Reading a minibinder interface on 3-keto-5-aminohexanoate cleavage enzyme

The binder covers a surface of 3-keto-5-aminohexanoate cleavage enzyme made largely of strands and loops, where aromatic and aliphatic side chains lie among charged ones.

Target sequence: MAAFNMGSMNYAIYSKKAKKFHWNTIFQNSFDDMIFYVEKMNEAGTIPEMECFDTGHIHNAQPLREMGLVPDNAVYSLVMGVLGGIPASTENLMHQIRQVPDGRHWQVIGISRKQWQLAAVAITMGGSFRVGLEDNFYLPNGEMAKSNGECVDAGVHLTHTMGREVATIDEAREMLNIPLVSPQATVNSQ

Starting binder, 65 residues: MRVEASPEIAEAVKNMSISQLPSFFHERRYIIFVPEDEEGEPAGLTVIKGSERVNIEFDEDMPAD

Computed backbone of the complex, before any changes:
Amino acid sequence: MAAFNMGSMNYAIYSKKAKKFHWNTIFQNSFDDMIFYVEKMNEAGTIPEMECFDTGHIHNAQPLREMGLVPDNAVYSLVMGVLGGIPASTENLMHQIRQVPDGRHWQVIGISRKQWQLAAVAITMGGSFRVGLEDNFYLPNGEMAKSNGECVDAGVHLTHTMGREVATIDEAREMLNIPLVSPQATVNSQ
Amino acid sequence: MRVEASPEIAEAVKNMSISQLPSFFHERRYIIFVPEDEEGEPAGLTVIKGSERVNIEFDEDMPAD
């Protein structure tokens, strides 16, 4: 999977203690930029991960879908709590979820300390979530990424507590329409 | 600073300030996330371009400029 921004936004590093911006700018990503990135991902056979920092970024996927550029297995990443985008709250996450077209894959990326509350909403609403890990779908009885392993274990525990199961590698590939013979073999390039 | 990146990126950024880091990645078209600590202060950068991901944790000794 490969990520790209679903539009332009303000970027900033702001300190509440200092009441000061250490840095800020405008990240420019026009529709032409989005088309370029999604076409490159399609050419490479990589699943697009559409980073949506606010409602407008979700809406921007509509013309790309109408142009036939958004594959059925593309993922809407609902980024919550980054300055310049939608604030992290359960109410705001529900608003973002409602903007995702029916039948499309989505995940929540909680950048704020509300990460676990947002994960619980995702579990309840039948979506996916990320807790300090890249796109890791592996269970403990399979191979686990070493980095952020504690966050993964907590996410698995929360999922089980709420009465859901974590998808296996094959189940995740089938749900995302990923070829079973795809890049897991590239891991053997060691 | 703690850097989880390719050796090339880690070497390029190892002496940068808090303000220089995001400029370096922004100029290279990375998506930038700014994780916060428990007090709501900027604690690092997570930056993404395509399938490449870089994680940087700030520490107390890093200059702002």
């Amino acid at each position: 999977m490969a990520a790209f921004n679903m539009g332009s936004m303000n970027y900033a590093i702001y300190s509440k203690k200092a009441k000061k911006f250490h840095w800020n700018t405008i990240f420019q990503n026009s529709f032409d930029d989005m088309i370029f990135y999604v076409e490159k991902m399609n050419e490479a056979g990589t699943i697009p991960e559409m980073e949506c920092f606010d409602t407008g970024h979700i809406h921007n996927a509509q013309p790309l879908r109408e142009m036939g550029l958004v594959p059925d297995n593309a993922v809407y990443s609902l980024v919550m709590g980054v300055l310049g985008g939608i604030p992290a709250s359960t109410e705001n996450l529900m608003h973002q979820i409602r903007q995702v077209p029916d039948g499309r894959h989505w995940q929540v990326i909680g950048i704020s300390r509300k990460q676990w509350q947002l994960a619980a909403v995702a579990i309840t609403m039948g979506g996916s979530f990320r807790v300090g890990l890249e796109d890791n779908f592996y269970l403990p009885n399979g191979e686990m990424a070493k980095s952020n392993g504690e966050c993964v274990d907590a996410g698995v525990h929360l999922t089980h507590t709420m009465g859901r199961e974590v998808a296996t590698i094959d189940e995740a590939r089938e749900m995302l329409n990923i070829p079973l013979v795809s890049p897991q073999a590239t891991v053997n390039s060691q | 600073m703690r850097v989880e990146a390719s050796p090339e990126i880690a070497e390029a950024v190892k002496n940068m300030s808090i303000s220089q880091l995001p400029s370096f990645f922004h100029e290279r078209r990375y998506i930038i996330f700014v994780p916060e600590d428990e007090e709501g202060e900027p604690a690092g950068l997570t930056v993404i371009k395509g399938s490449e991901r870089v994680n940087i944790e700030f520490d107390e000794d890093m200059p702002a400029d």

All structures and binding effects here are computed estimates that would need experiments to confirm them. Each candidate mutates the template, the best binder so far, and is compared with it.

The first candidate carries F33I. Binder F33, on the second strand, rests against target F53, V79 and I111. What does F33I do to binding?

Prediction: It strengthens binding, and this candidate becomes the template. I33 keeps target F53 and I111 but gives up V79. A compact, branched side chain may fit this hydrophobic patch more comfortably than a ring.

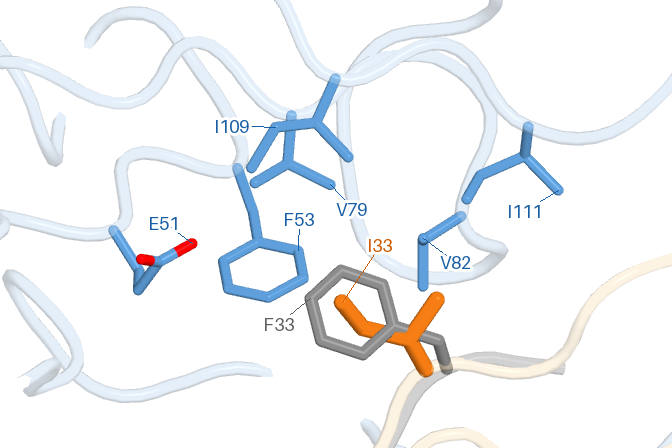
F33I near target F53, V79 and I111, with the old side chain gray, the new one orange and target residues blue. Each close-up shows one of several predicted models, with close polar atoms joined by dashes; the text follows the consensus of the predictions, so the two can differ.

In the binder's second helix, S19 grazes target H22 and W23, while H26 lies against W23, T25 and F27. Would S19Y with H26Y strengthen the grip?

Prediction: No, the grip weakens, so the template stays. Y26 adds target Y11 and a hydrogen bond to the backbone of target I26, but Y19 finds no steady partner, and binder I18 loses target I13 and H22. The extra bulk may unseat the helix.

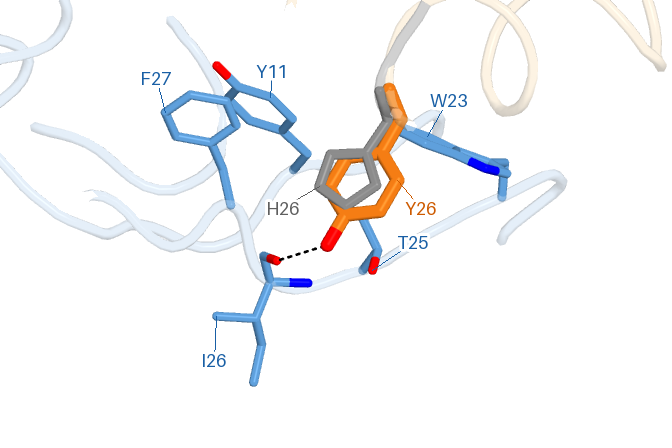
H26Y among target Y11, W23, T25, I26 and F27.

Binder G50, in a loop, makes a backbone-to-backbone hydrogen bond with target A3. Does G50W improve binding?

Prediction: No, it makes binding far worse and is dropped. W50 keeps the bond and reaches target Y37, K40 and M41, but binder I32 loses its backbone bond to Y11 and I33 loses F53. Accommodating tryptophan probably disturbs the binder's second strand.

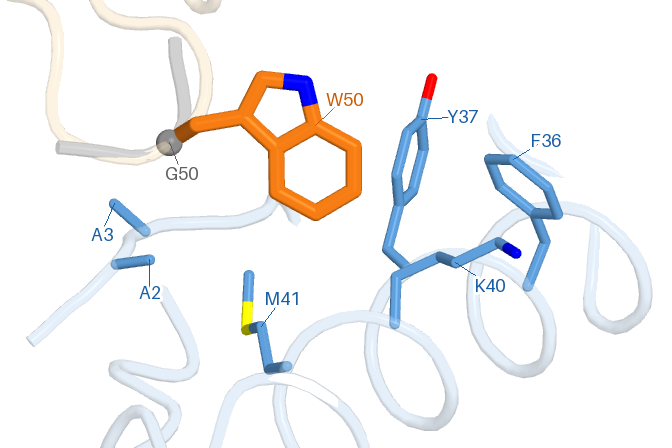
G50W with target A3, Y37, K40 and M41.

Binder loop residue E41 hydrogen-bonds to target S15 and the backbone of K16 and K17. T46, on the third strand, bonds to the backbone of target E134. Should we expect trouble or benefit from E41Q with T46R?

Prediction: Trouble, as binding worsens sharply and the pair is discarded. No reliable bound arrangement emerges, so new contacts cannot be read. Removing a negative charge beside lysines or crowding in a long arginine could each be responsible.

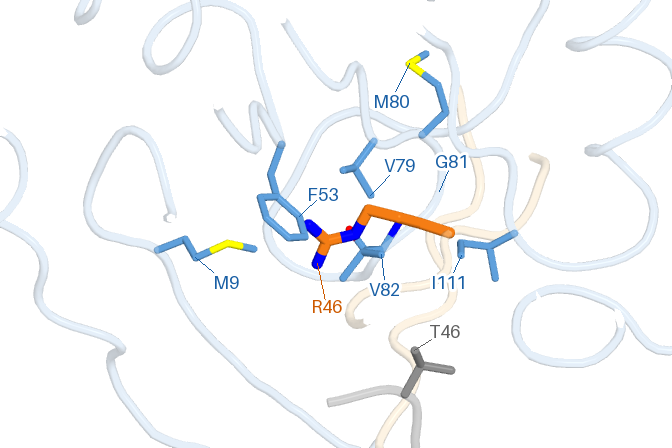
T46R laid onto the template's pose, near target F53, V79, V82 and I111.

Binder loop residue E38 touches target Y138 and forms a salt bridge with R113, while G50 bonds to A3. Does E38S with G50V improve complementarity?

Prediction: No, binding worsens greatly, and the template stands. The binder's placement is too uncertain to interpret. Given the tryptophan result, losing glycine is a reasonable suspect, though E38S may contribute.

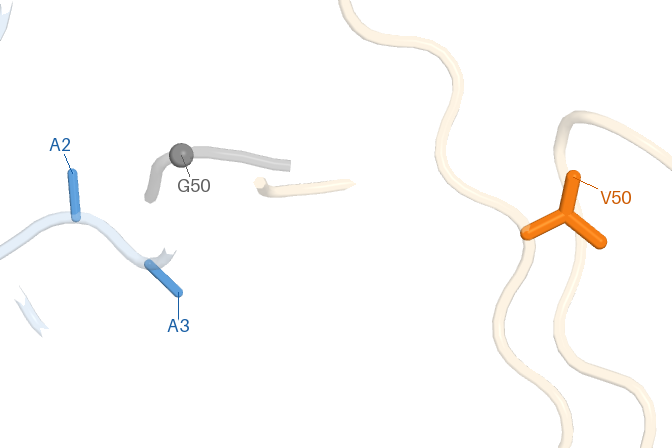
G50V laid onto the template's pose, beside target A2 and A3.

Binder P22, in the second helix, sits against target I13 and W23, and A64, in the tail, just reaches target H22. Consider P22G with A64V. Does the pair raise, lower or preserve binding?

Prediction: It raises binding, and both mutations enter the template. G22 only brushes W23, while V64 now lies against H22. On target I13, binder L45 gains a contact as V34 loses one. Valine's larger surface or a relaxed helix could explain the gain; the pair does not separate them.

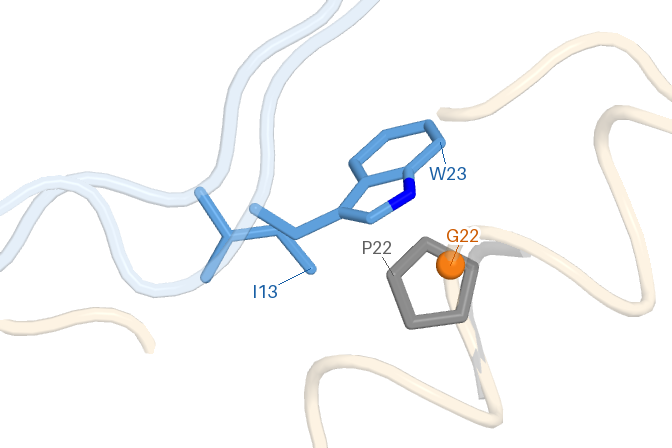
P22G beside target I13 and W23.

Binder loop residue R29 leans on target F27 and hydrogen-bonds to N29 and the Q28 backbone. Binder I31, on the second strand, touches target A3, F4, N5, E51 and F53. What do R29E and I31N do to binding?

Prediction: They weaken it and are left behind. E29 trades the arginine's contacts for a hydrogen bond to target Y37. N31 bonds to N5 and E51 but gives up its packing, and binder I33 loses F53. The new bonds apparently fail to repay these combined losses.

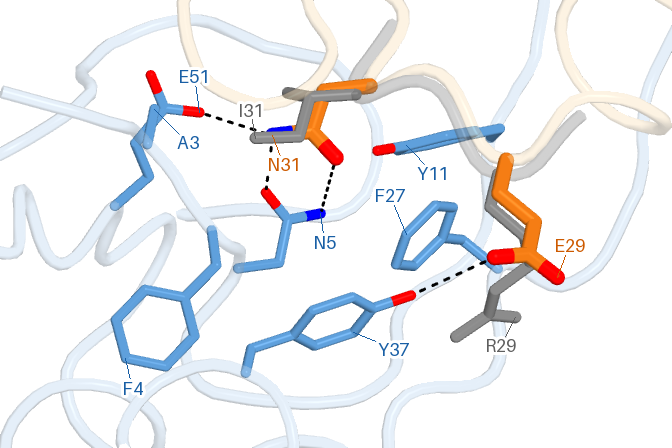
I31N and R29E with target F4, N5, F27, Y37 and E51.

Binder loop residue P35 lightly touches target I111, S112, E134 and D135, and G50 still bonds to A3. Would P35Y with G50V tighten the grip?

Prediction: No, it weakens the grip greatly, and neither is kept. There is no trustworthy complex to inspect. Every replacement of G50 so far accompanies a large loss, suggesting that this loop needs glycine's small size or flexibility. The effect of P35Y alone is unknown.

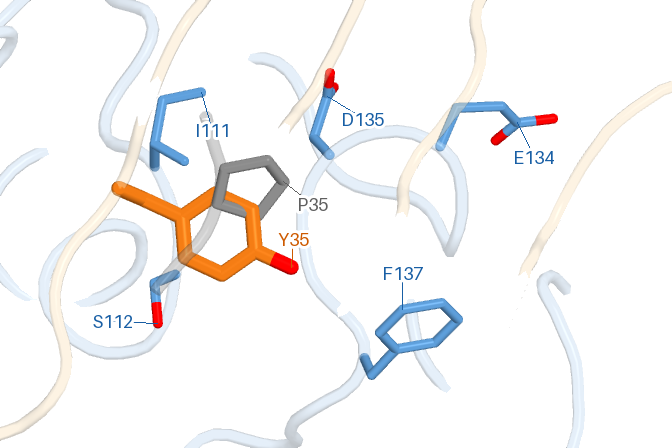
P35Y near target I111, S112, E134, D135 and F137.

Binder I18, in the second helix, contacts target I13 and H22, while I31 spans A3, F4, N5, E51 and F53. Does I18V with I31E improve binding?

Prediction: No, it is roughly neutral, so the template is unchanged. V18 keeps both partners. E31 retains F4 and N5 and bonds to the N5 backbone, but approaches the like-charged target E51, and binder I32 loses its backbone bond to Y11. The contacts do not explain why this costs so little, but position 31 evidently can accept a polar residue.

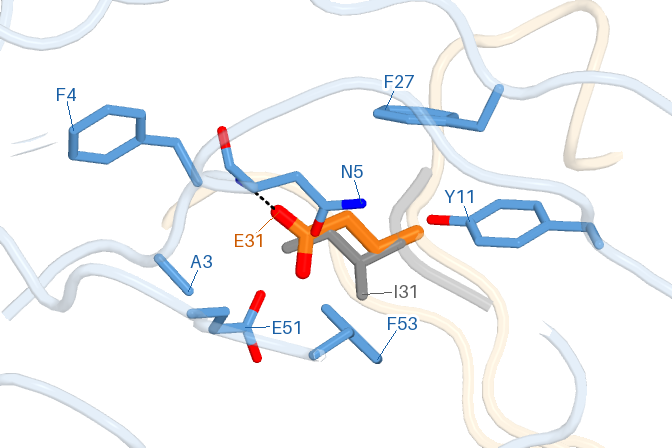
I31E near target F4, N5, E51 and F53.

Binder S23, in the second helix, hydrogen-bonds to target W23, and P35 skims I111, S112, E134 and D135. Is S23I with P35K likely to harm binding or help it?

Prediction: Binding worsens, and the pair is set aside. I23 cannot make the serine's bond and hardly meets W23. K35 bonds to the target L133 backbone and touches E134, D135 and F137, but binder H26 loses F27 and I31 loses A3 and E51. The lost bond or a loop reshaped without proline may outweigh the gains.

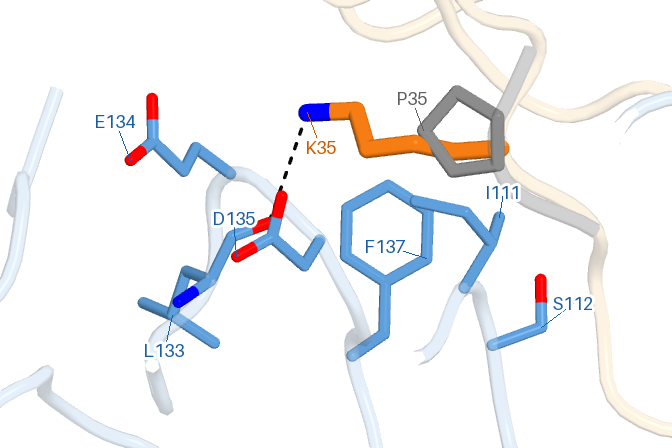
P35K with target L133, E134, D135 and F137.

Binder H26 rests on target W23, T25 and F27. Binder I32, on the second strand, touches target Y11 and W23 and bonds to Y11 through its backbone. Does H26S with I32M improve complementarity?

Prediction: Yes, binding improves, and this is the new template. S26 sits against Y11 and W23, M32 keeps the isoleucine's contacts, and binder R29 gains a salt bridge with target D33. A small residue beside a flexible one may settle better around the two aromatic rings, though neither mutation can be credited alone.

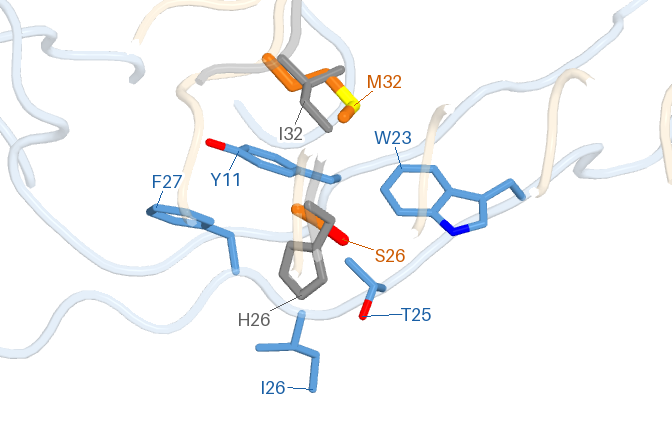
H26S and I32M with target Y11, W23, T25 and F27.

Binder V34, just past the second strand, makes only glancing contact with target A12, I13 and I111. Consider V34A. Does it raise, lower or preserve binding?

Prediction: It lowers binding, so valine stays. A34 retains just a faint touch on I111. Such light contacts explain little; valine may fill space or help hold the loop's shape.

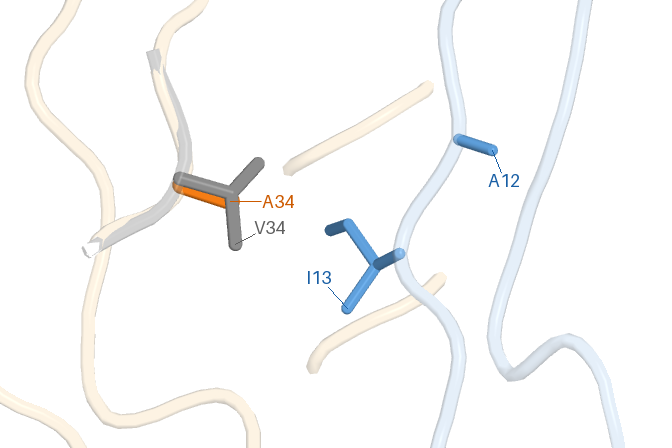
V34A near target A12 and I13.

In the current template, binder E38 lies against target Y138 and hydrogen-bonds to it through both backbone and side chain. What does E38Y do to binding?

Prediction: Nothing notable; binding holds steady and the template keeps E38. Y38 preserves the backbone bond and lies against Y138 and R113. Ring packing plausibly makes up for the lost side-chain bond.

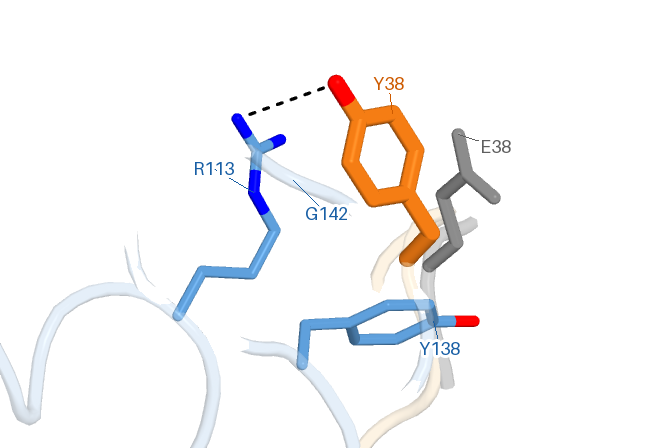
E38Y with target R113 and Y138.

Binder R29 now touches target F27, bonds to N29, Y37 and the Q28 backbone, and pairs with D33. Binder V64 contacts target H22. Would R29Q with V64I strengthen the grip?

Prediction: No, binding stays roughly where it was, and neither is adopted. Q29 keeps only F27 and the Q28 backbone bond, while I64 still meets H22. The salt bridge therefore seems dispensable, unless isoleucine compensates for it.

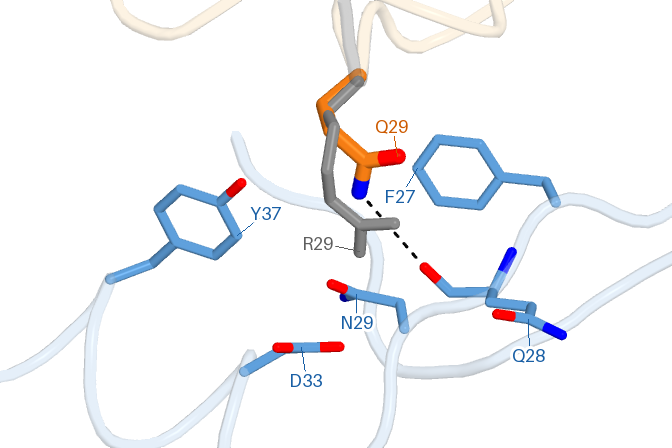
R29Q among target F27, Q28, N29, D33 and Y37.

Binder loop residue D37 has only slight contact with target Y138. Does D37Q improve binding?

Prediction: No, it makes binding far worse and is dropped. The binder shifts, with Q37 bonding through its backbone to target K16. Binder R2 and E4 pick up contacts, but R29 loses its bridge to target D33, P35 loses D135 and E38 no longer rests on Y138. Aspartate may organize this loop, a role its direct contact would not reveal.

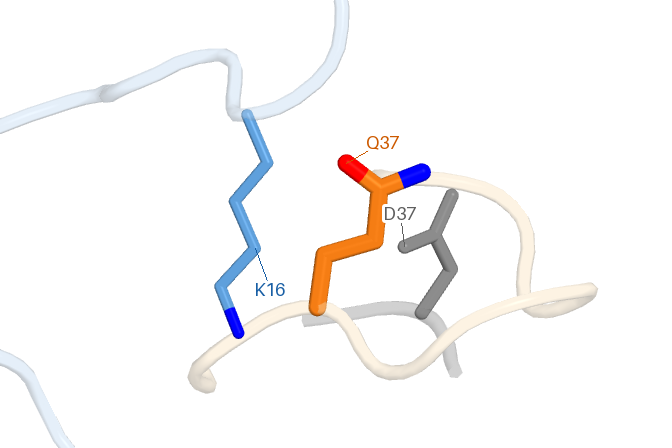
D37Q near target K16, with the old binder laid onto the new pose.

Binder M32 lies against target Y11 and W23, with a backbone bond to Y11. Should M32L worry us or encourage us?

Prediction: Neither; it seems to leave binding alone, and methionine stays. L32 makes the same contacts, although binder I31 loses target N5. Either hydrophobic side chain appears to suit these rings.

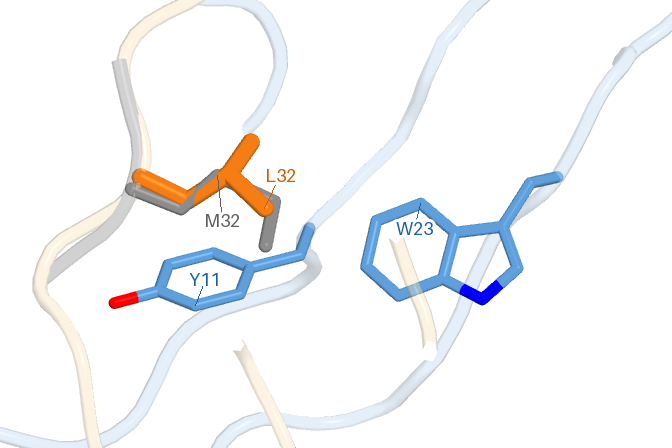
M32L against target Y11 and W23.

The best design combines P22G, H26S, I32M, F33I and A64V. It is predicted to bind far better than the start, with a confidently modelled interface.

Final binder: MRVEASPEIAEAVKNMSISQLGSFFSERRYIMIVPEDEEGEPAGLTVIKGSERVNIEFDEDMPVD

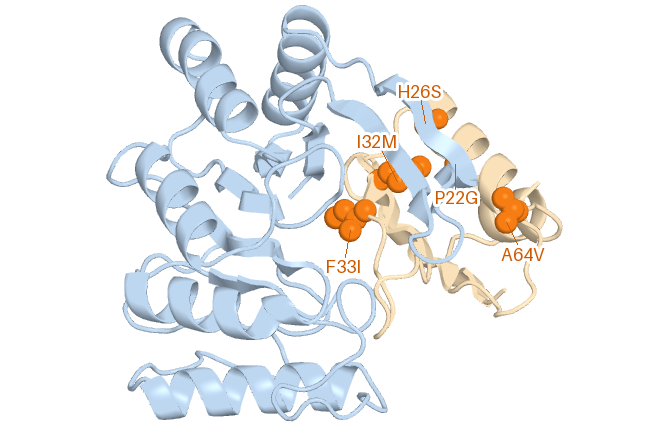
The final complex, with the target pale blue, the binder pale orange and the mutated side chains as orange spheres.

On this target, the predictions favor modest hydrophobic side chains against aromatic ones: binder isoleucine 33 by target F53, methionine or leucine 32 by Y11 and W23, and valine or isoleucine 64 by H22. Binder I18 and L45 cover target I13, and I31 covers F4 and F53, though glutamate is tolerated there alongside I18V. The helix facing W23 fares best with small residues at 19, 22, 23 and 26, on evidence from paired mutations.

The best model also holds backbone bonds from binder 32 to target Y11 and from G50 to A3, with binder E41 beside S15, K16 and K17 and T46 against E134. Position 29 appears to accept arginine or glutamine, and 38 glutamate or tyrosine. The predictions argue against replacing G50, shrinking V34, exchanging D37 for glutamine or loading the helix with bulk, even when the change brings new contacts.